User: A methionine sits in a loop of this bacterial thioredoxin, at the site a nanobody is modelled against. What are the sequences?

Model: The thioredoxin target is MSKSVMFFKSKSCPNCKQVEPVFNETIKHYKDNISATTVDITEDVQKAIDNGVMSVPTLIFFKDDIEVKRLTGVVPKDKIIQVIEGL

The starting nanobody is QVQLQESGGGLVQAGGSLRLSCAASGRTSSINMMGWFRQAPGKEREFVAAISLSSGSTYDADSVKGRFAISRDNAKNTVYLQMNSLKPEDTAVYYCAATRFDGGEKEPPLVPYWGQGTQVTVSS

Co-folded model of the target and the binder:
Amino acid sequence: MSKSVMFFKSKSCPNCKQVEPVFNETIKHYKDNISATTVDITEDVQKAIDNGVMSVPTLIFFKDDIEVKRLTGVVPKDKIIQVIEGL
Amino acid sequence: QVQLQESGGGLVQAGGSLRLSCAASGRTSSINMMGWFRQAPGKEREFVAAISLSSGSTYDADSVKGRFAISRDNAKNTVYLQMNSLKPEDTAVYYCAATRFDGGEKEPPLVPYWGQGTQVTVSS
């Protein structure tokens, strides 16, 4: 039972700057239960394409390497927690 | 530099089907991904489906998996969203989106090109 999340961002993304600290803080509380990967789409365009990412920020949540949820745009901390808790 | 024109929205009964189209024009060589997002009143815009224009790979949100299918017509620079088994929860404005990821910071923050949207209303 593996749980993971990918956080897609870019360098010049104002909404990413709002979400990134919230995401990082939230993930620290769950670091023994969920692994996190941050993807800068300006450095790894192919990973964004392979995951159907059309905008940033985007969070994609996986259970046993299967995508189960994605959140786009500015999302509040309690929404991120809600998704993690339901994995 | 890219214009997106949606069509095919309308009113449909629950259980019915609609097919949305999105034609891209302008500098279409500057895009390699197209897709659909939707926004219901009082909700955030959410991802529906996307297709890579280079590989043809498709990606669907869990809420529409098995009911909606995205496809493309390369000759017409057009993507389609076939929506089957429609539910009242699918009622929303559907927006076509297109983007290009080209590495570095040649572009502003990743913001897709957007169409104007087309209304889909599913009556119970």
């Amino acid at each position: 039972m593996s749980k993971s999340v990918m956080f897609f961002k870019s360098k010049s993304c104002p909404n990413c700057k709002q979400v990134e600290p919230v995401f990082n803080e939230t993930i620290k509380h769950y670091k023994d239960n969920i692994s996190a990967t941050t993807v800068d789409i300006t450095e790894d365009v192919q990973k964004a394409i392979d995951n159907g990412v059309m905008s940033v920020p985007t969070l994609i949540f996986f259970k046993d390497d299967i995508e189960v949820k994605r959140l786009t745009g500015v999302v509040p901390k309690d929404k991120i927690i809600q998704v993690i808790e339901g994995l | 530099q890219v214009q997106l024109q949606e069509s095919g929205g309308g009113l449909v009964q629950a259980g019915g089907s609609l097919r949305l189209s999105c034609a891209a024009s302008g500098r279409t060589s500057s895009i390699n991904m197209m897709g659909w997002f939707r926004q219901a009143p009082g909700k955030e815009r959410e991802f529906v489906a996307a297709i890579s224009l280079s590989s043809g790979s498709t990606y669907d949100a869990d809420s529409v998996k098995g009911r909606f299918a995205i496809s493309r017509d390369n000759a017409k620079n057009t993507v389609y969203l076939q929506m089957n088994s429609l539910k009242p929860e699918d009622t929303a404005v559907y927006y076509c989106a297109a983007t290009r990821f080209d590495g570095g910071e040649k572009e502003p923050p990743l913001v897709p090109y957007w169409g104007q949207g087309t209304q889909v209303t599913v009556s119970s």

That methionine is the target's Met54. Numbering runs sequentially along each chain, without an antibody scheme. All structures and effects on binding here come from prediction, not from experiment.

User: How does the nanobody sit at the start?

Model: Its Met33, Phe37, Ala50 and Thr99 surround target Met54. Tyr59 in CDR2 lies along target Asp50 to Gly52, and Phe101 in CDR3 covers target Ile41, Val45 and Ala48. This design is the initial reference, and each variant changes the nanobody of the current reference.

User: What happens with threonine 99 to glycine and phenylalanine 101 to glycine?

Model: The variant scores far below the reference, with no reliable pose. Thr99 rests against target Met54, and Phe101 against a hydrophobic patch. Glycines remove both side chains and probably loosen CDR3, though the separate costs are unknown.

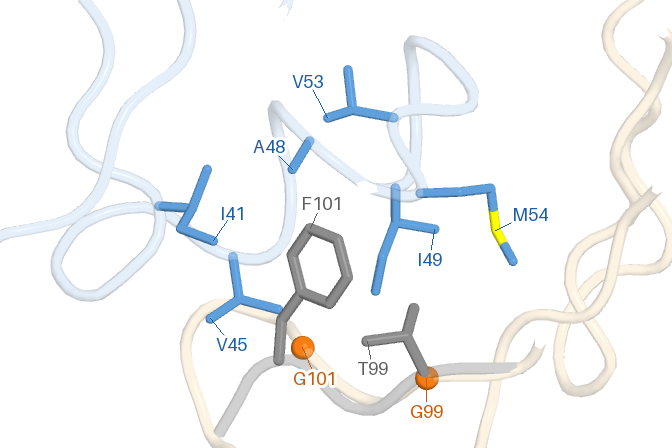
Threonine 99 to glycine and phenylalanine 101 to glycine near target Ile41, Val45 and Met54, with old side chains gray, new ones orange and target residues blue. Throughout, dashed lines are the polar contacts of just the one model drawn; only those that persist from model to model count as bonds in the text.

User: And glycine 103 to glutamate with glutamate 107 to aspartate?

Model: The predicted effect is positive, and this becomes the reference. Both lie in CDR3. Glu107 has no lasting contact, whereas the shorter Asp107 hydrogen-bonds to target Ser12. Position 103 loses a faint touch on target Val45, and Met33 leaves target Ile49. The new bond may help, but neither change is tested alone.

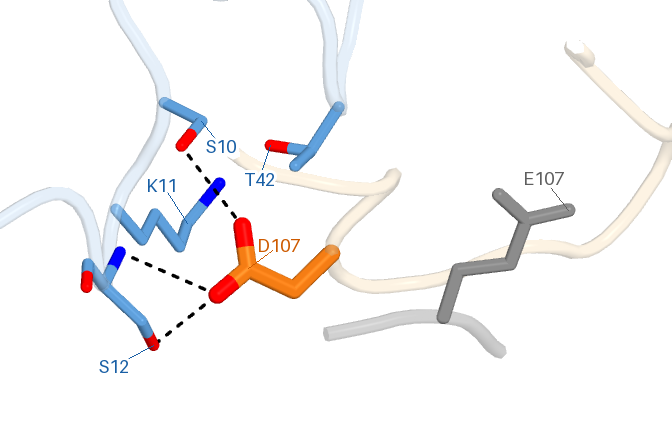
Glutamate 107 to aspartate near target Ser10, Lys11, Ser12 and Thr42.

User: What about tyrosine 59 to aspartate?

Model: The modelled interaction gets much weaker, and the nanobody cannot be placed with confidence. Tyr59 hydrogen-bonds to the backbone of target Asp50 and lies against that residue, Asn51 and Gly52. Aspartate lacks the ring and the reach, which probably explains the loss; its charge may also be unwelcome beside target Asp50.

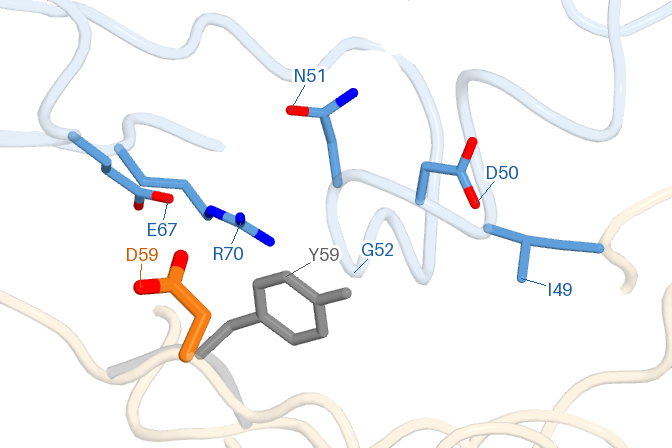
Tyrosine 59 to aspartate near target Asp50, Asn51 and Gly52.

User: Glycine 35 to glutamate, together with aspartate 107 to lysine?

Model: This pair underperforms badly in silico and yields no trustworthy pose. Gly35 in CDR1 just grazes target Met54, so glutamate could put a charge against a hydrophobic side chain. Lysine replaces the aspartate bonded to target Ser12. Either change could contribute.

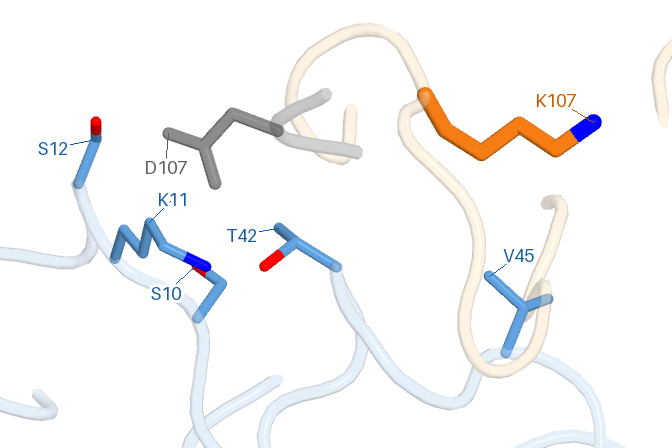
Aspartate 107 to lysine near target Lys11, Ser12 and Thr42.

User: Suppose we take alanine 50 to glycine, aspartate 107 to arginine and leucine 110 to aspartate.

Model: The variant scores about level with the reference, which stays. Gly50 in CDR2 keeps little of alanine's contact with target Met54, and Arg107 drops the bond to target Ser12. In CDR3, Asp110 trades leucine's contact with target Cys13 for a hydrogen bond to target Ser10 and contact with Ile41 and Val56. Gains and losses may cancel, and a positive charge at 107 is evidently tolerable here.

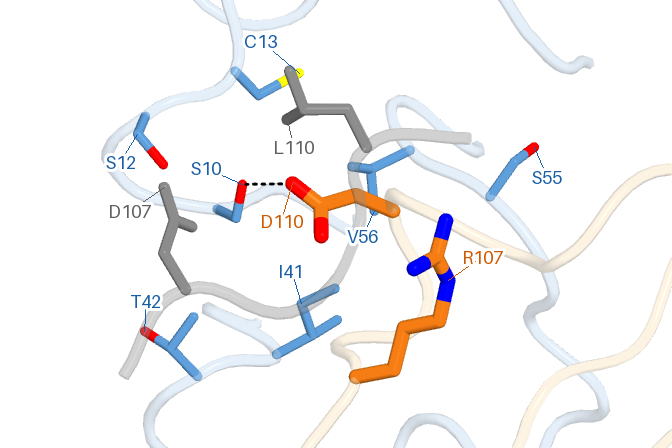
Leucine 110 to aspartate and aspartate 107 to arginine near target Ser10, Ser12, Ile41 and Val56.

User: How about proline 108 to valine and leucine 110 to phenylalanine?

Model: The predicted effect is negative. Pro108 in CDR3 rests on target Ile41 and Thr42, which valine does not hold. Phe110 spreads over target Ile41 and Val53 to Val56, while Phe101 loses target Ala48. The larger ring may displace its neighbours; covering more surface at one position does not ensure a better design.

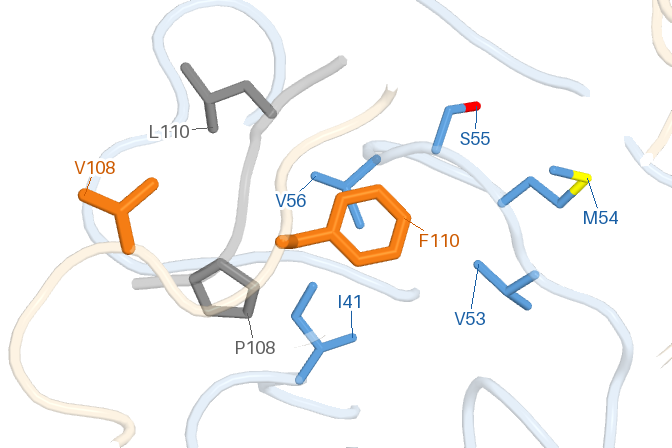
Leucine 110 to phenylalanine and proline 108 to valine near target Ile41, Met54 and Val56.

User: What does arginine 100 to proline do?

Model: It scores below the reference. Neither residue keeps a contact with the target, so contacts do not explain this. Proline might constrain the CDR3 backbone between Thr99 and Phe101.

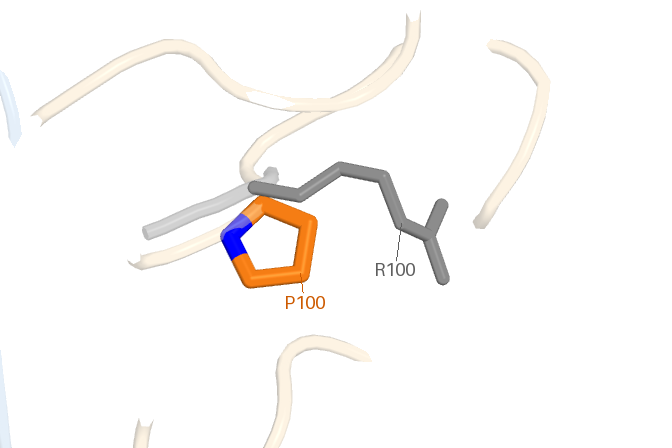
Arginine 100 to proline, with no target residue close enough to draw.

User: And glycine 35 to tyrosine with threonine 99 to valine?

Model: There is no clear predicted effect, so the reference stands, but the pose is different. Tyr35 meets target Ile49 and Met54, where glycine only brushes Met54. Val99 lacks threonine's hydroxyl, gives up the hydrogen bond to the target's Met54 backbone, and lies against target Ile41. This looks like an alternative way to cover the same hydrophobic surface.

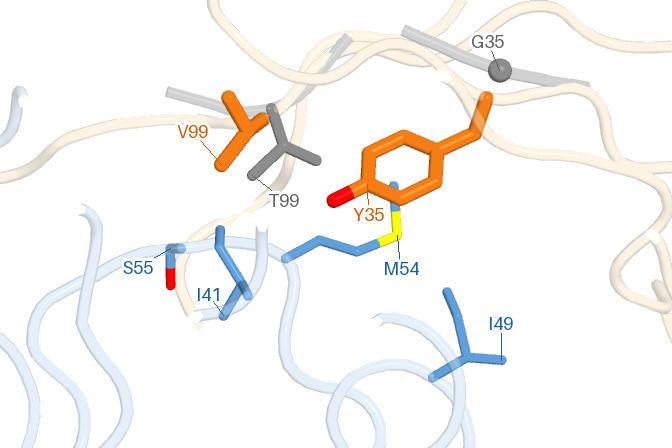
Threonine 99 to valine and glycine 35 to tyrosine near target Ile41, Ile49 and Met54.

User: Alanine 50 to phenylalanine, plus proline 108 to leucine?

Model: The modelled interaction weakens sharply, leaving the pose uncertain. Ala50 sits directly against target Met54, where a ring may not fit. Leucine also replaces the proline lying on target Ile41 and Thr42, so crowding is only one possible cause.

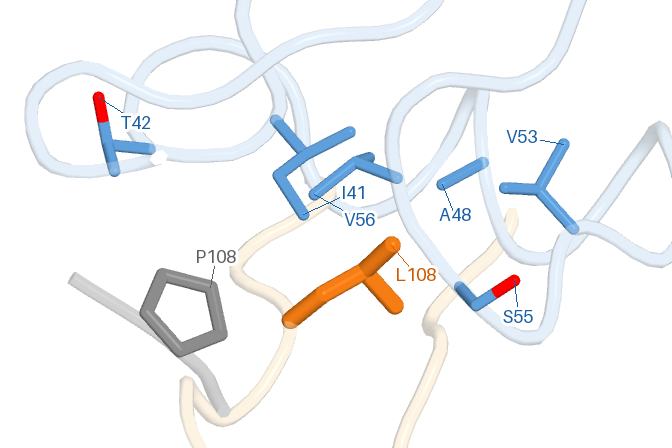
Proline 108 to leucine near target Ile41 and Thr42.

User: What comes of aspartate 102 to asparagine?

Model: It outperforms the reference in silico and takes its place. Asp102 in CDR3 has no persistent contact, and Asn102 only skims target Val45. Further along, Pro109 gains contact with target Ser10, Ile41 and Thr42. Removing a charge while keeping the side chain's size may let the loop settle closer.

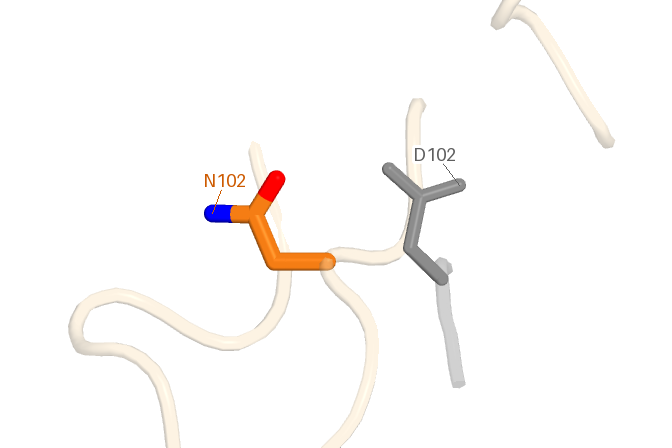
Aspartate 102 to asparagine, with no target residue near enough to show.

User: Now tyrosine 59 to glutamate, alanine 98 to valine and phenylalanine 101 to tryptophan?

Model: The predicted effect is strongly negative, and no dependable pose emerges. Tyr59, here bonded to the backbone of target Ile49, again loses its ring. Ala98 in CDR3, at the edge of target Met54, grows larger, as does Phe101 over target Val45, Ala48 and Ile49. The result matches the earlier loss of tyrosine, but crowding could add to it.

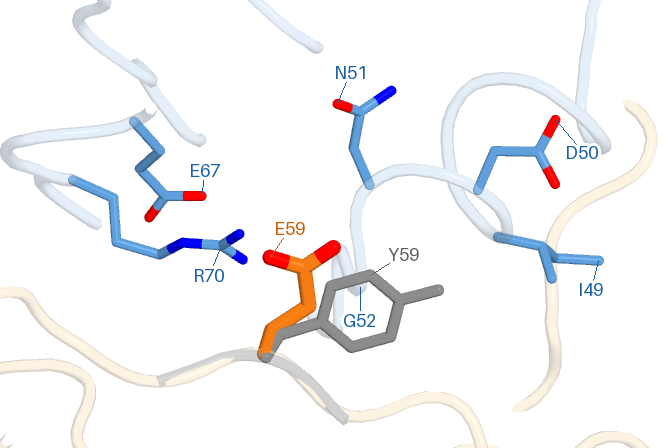
Tyrosine 59 to glutamate near target Ile49, Asp50, Asn51 and Gly52.

User: What about serine 55 to glycine and aspartate 107 to glutamate?

Model: The variant underperforms in silico. The nanobody's position 55, in CDR2, stays off the target either way. The longer Glu107 loses the hydrogen bond to target Ser12 and only grazes Thr42, which Pro109 no longer touches. Those losses may matter, but so may a more flexible CDR2.

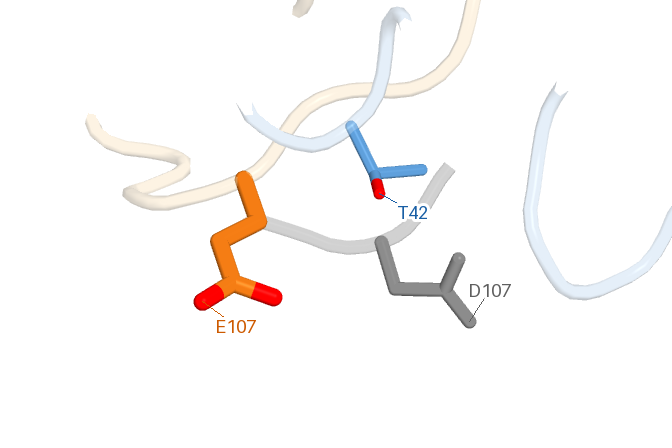
Aspartate 107 to glutamate near target Thr42.

User: Phenylalanine 101 to methionine with leucine 110 to proline?

Model: This scores well below the reference. Met101 leaves the target's helical Val45, Ala48 and Ile49 for Ile41 and Val53. Leu110 lies against target Ile41, Met54 and Ser55, whereas proline hardly reaches Ser55 and Val56. Pro109 loses its contacts too, suggesting a disturbed CDR3. A new salt bridge from nanobody Glu44 to target Lys79 does not compensate.

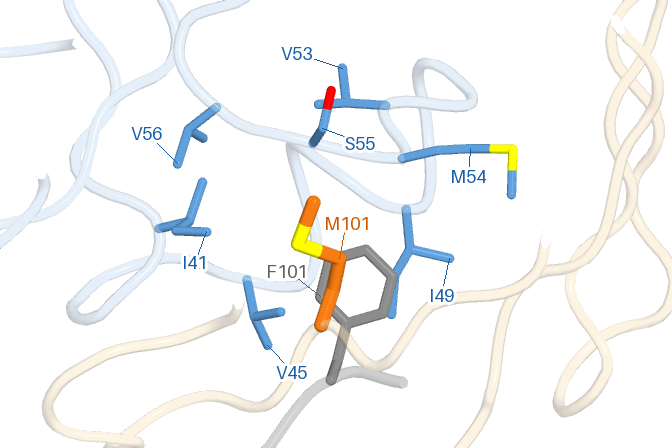
Phenylalanine 101 to methionine near target Ile41, Val45, Ile49 and Val53.

User: And phenylalanine 101 to threonine by itself?

Model: The modelled interaction is essentially unchanged, and the reference keeps phenylalanine. Thr101 still touches target Val45 and Ile49, though not Ala48. Leu110 gains a backbone hydrogen bond with target Val56, while Asp107 loses its bond to target Ser12. So the ring is dispensable here, perhaps because threonine's methyl group covers enough of the patch as the loop adjusts.

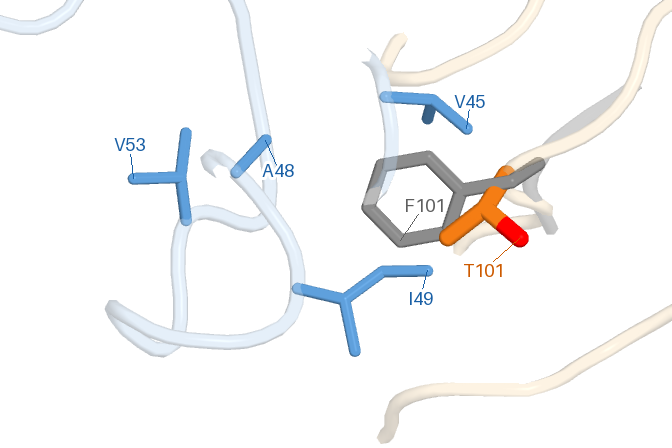
Phenylalanine 101 to threonine near target Val45, Ala48 and Ile49.

User: How do threonine 99 to leucine and proline 109 to glutamate fare?

Model: They underperform by a wide margin in silico, without a settled pose. Leucine has no hydroxyl to bond to the target's Met54 backbone, and glutamate puts a flexible, charged group where proline meets target Ser10, Ile41 and Thr42. Their shares cannot be separated.

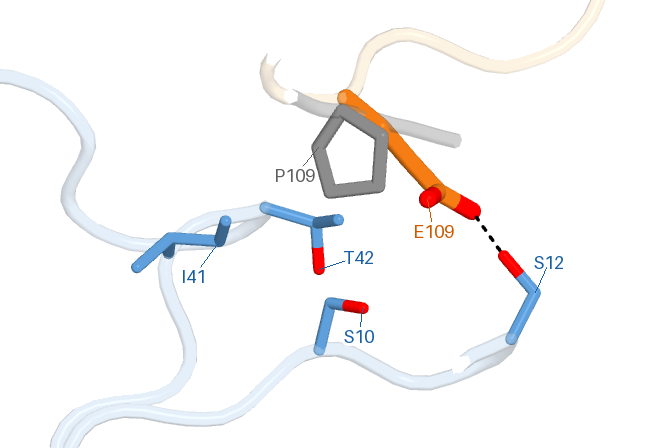
Proline 109 to glutamate near target Ser10, Ile41 and Thr42.

User: Tyrosine 59 to serine, along with threonine 99 to valine?

Model: The predicted effect is large and negative. Ser59 loses tyrosine's backbone bond and scarcely reaches target Asn51 and Gly52. Val99 still touches target Met54 but makes no hydrogen bond. The pose shifts, and Ala50 loses that methionine. Serine's hydroxyl probably sits on too short a side chain to replace tyrosine's, although valine may share the cost.

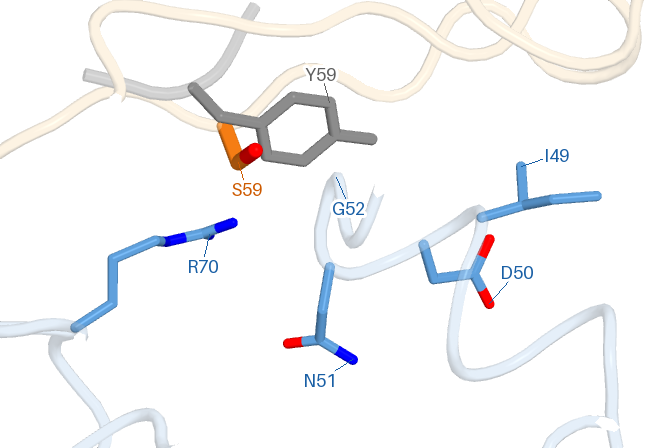
Tyrosine 59 to serine near target Ile49, Asp50, Asn51 and Gly52.

User: What of methionine 33 to leucine, aspartate 107 to glutamate and proline 108 to arginine?

Model: The variant scores above the reference and replaces it. In CDR1, Leu33 keeps target Gly52 and Met54 but leaves Ile49, which neighbouring Asn32 picks up. Glu107 gives up the bond to target Ser12, so that bond is not required. Position 108 has no steady contact before or after. The less flexible leucine may suit the methionine's surroundings, but the contacts do not single out a cause.

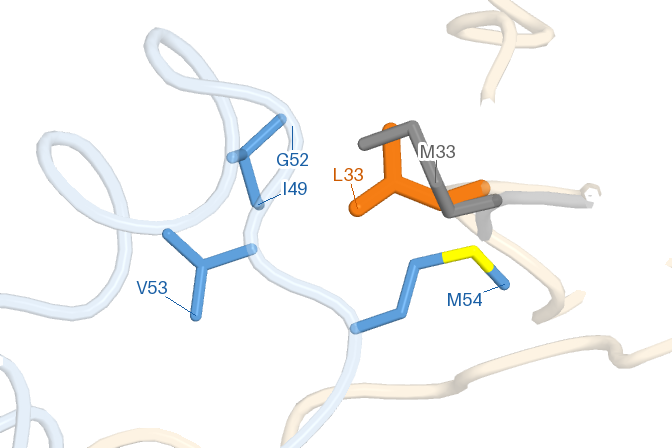
Methionine 33 to leucine near target Ile49, Gly52 and Met54.

User: And leucine 33 to alanine with glycine 104 to aspartate?

Model: The modelled interaction becomes far weaker, with no convincing placement. Alanine removes most of the side chain lying against target Gly52 and Met54. Gly104 makes no regular contact, but aspartate could restrict a turn in CDR3, so either may be responsible.

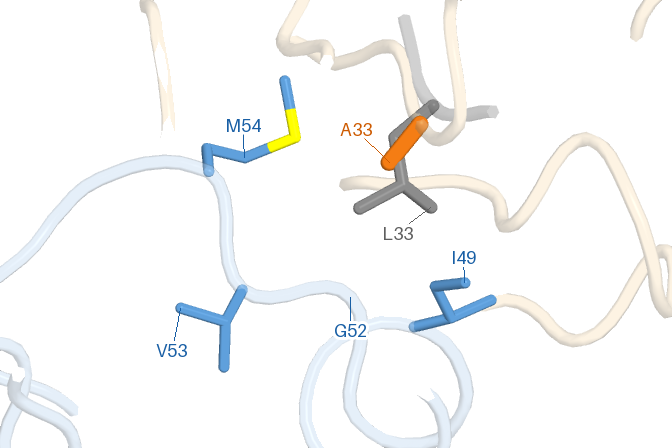
Leucine 33 to alanine near target Gly52, Val53 and Met54.

User: What about isoleucine 31 to leucine and proline 112 to leucine?

Model: The pair outperforms the reference in silico and is carried forward. Position 31 in CDR1 stays away from the target. In CDR3, Leu112 lightly touches target Met54 and Ser55, where proline has no steady contact. Leu33 gains target Val53, while Leu110 loses Met54. These small shifts do not clearly explain the gain.

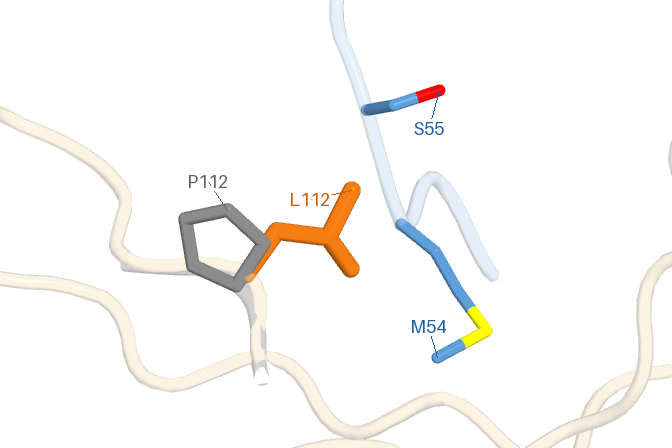
Proline 112 to leucine near target Met54 and Ser55.

User: Which design comes out best overall?

Model: That last variant, with the sequence QVQLQESGGGLVQAGGSLRLSCAASGRTSSLNLMGWFRQAPGKEREFVAAISLSSGSTYDADSVKGRFAISRDNAKNTVYLQMNSLKPEDTAVYYCAATRFNEGEKERPLVLYWGQGTQVTVSS

It scores far above the start, with a confidently predicted interface. It carries Leu31, Leu33, Asn102, Glu103, Arg108 and Leu112, while position 107 is back to glutamate.

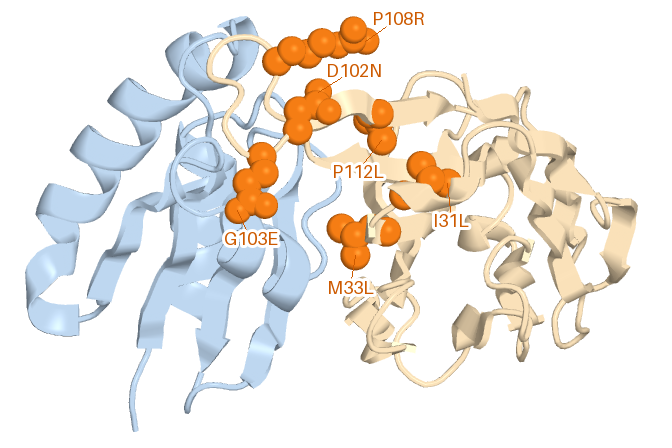
The final complex, with the target pale blue, the nanobody pale orange and side chains that differ from the start as orange spheres.

User: So what does this target want from a binder?

Model: The predictions favor enclosing target Met54 with uncharged side chains: leucine at nanobody position 33, phenylalanine at 37, a small alanine at 50, and threonine at 99 bonding to the methionine's backbone. They favor tyrosine at 59, long enough to lie along target Asp50 to Gly52 and bond to the backbone there. Position 101 covers target Val45 and Ile49, with phenylalanine or threonine, while Pro109 and Leu110 cover target Ile41. Neutral asparagine is preferred to aspartate at 102, and 107 tolerates several side chains.

The clearest things to avoid are aspartate at 59 and proline at 100. Other replacements of Tyr59, charge at 35 or 109, bulk at 50 and trimming 33 also fare poorly in the predictions, though only in combination with other changes.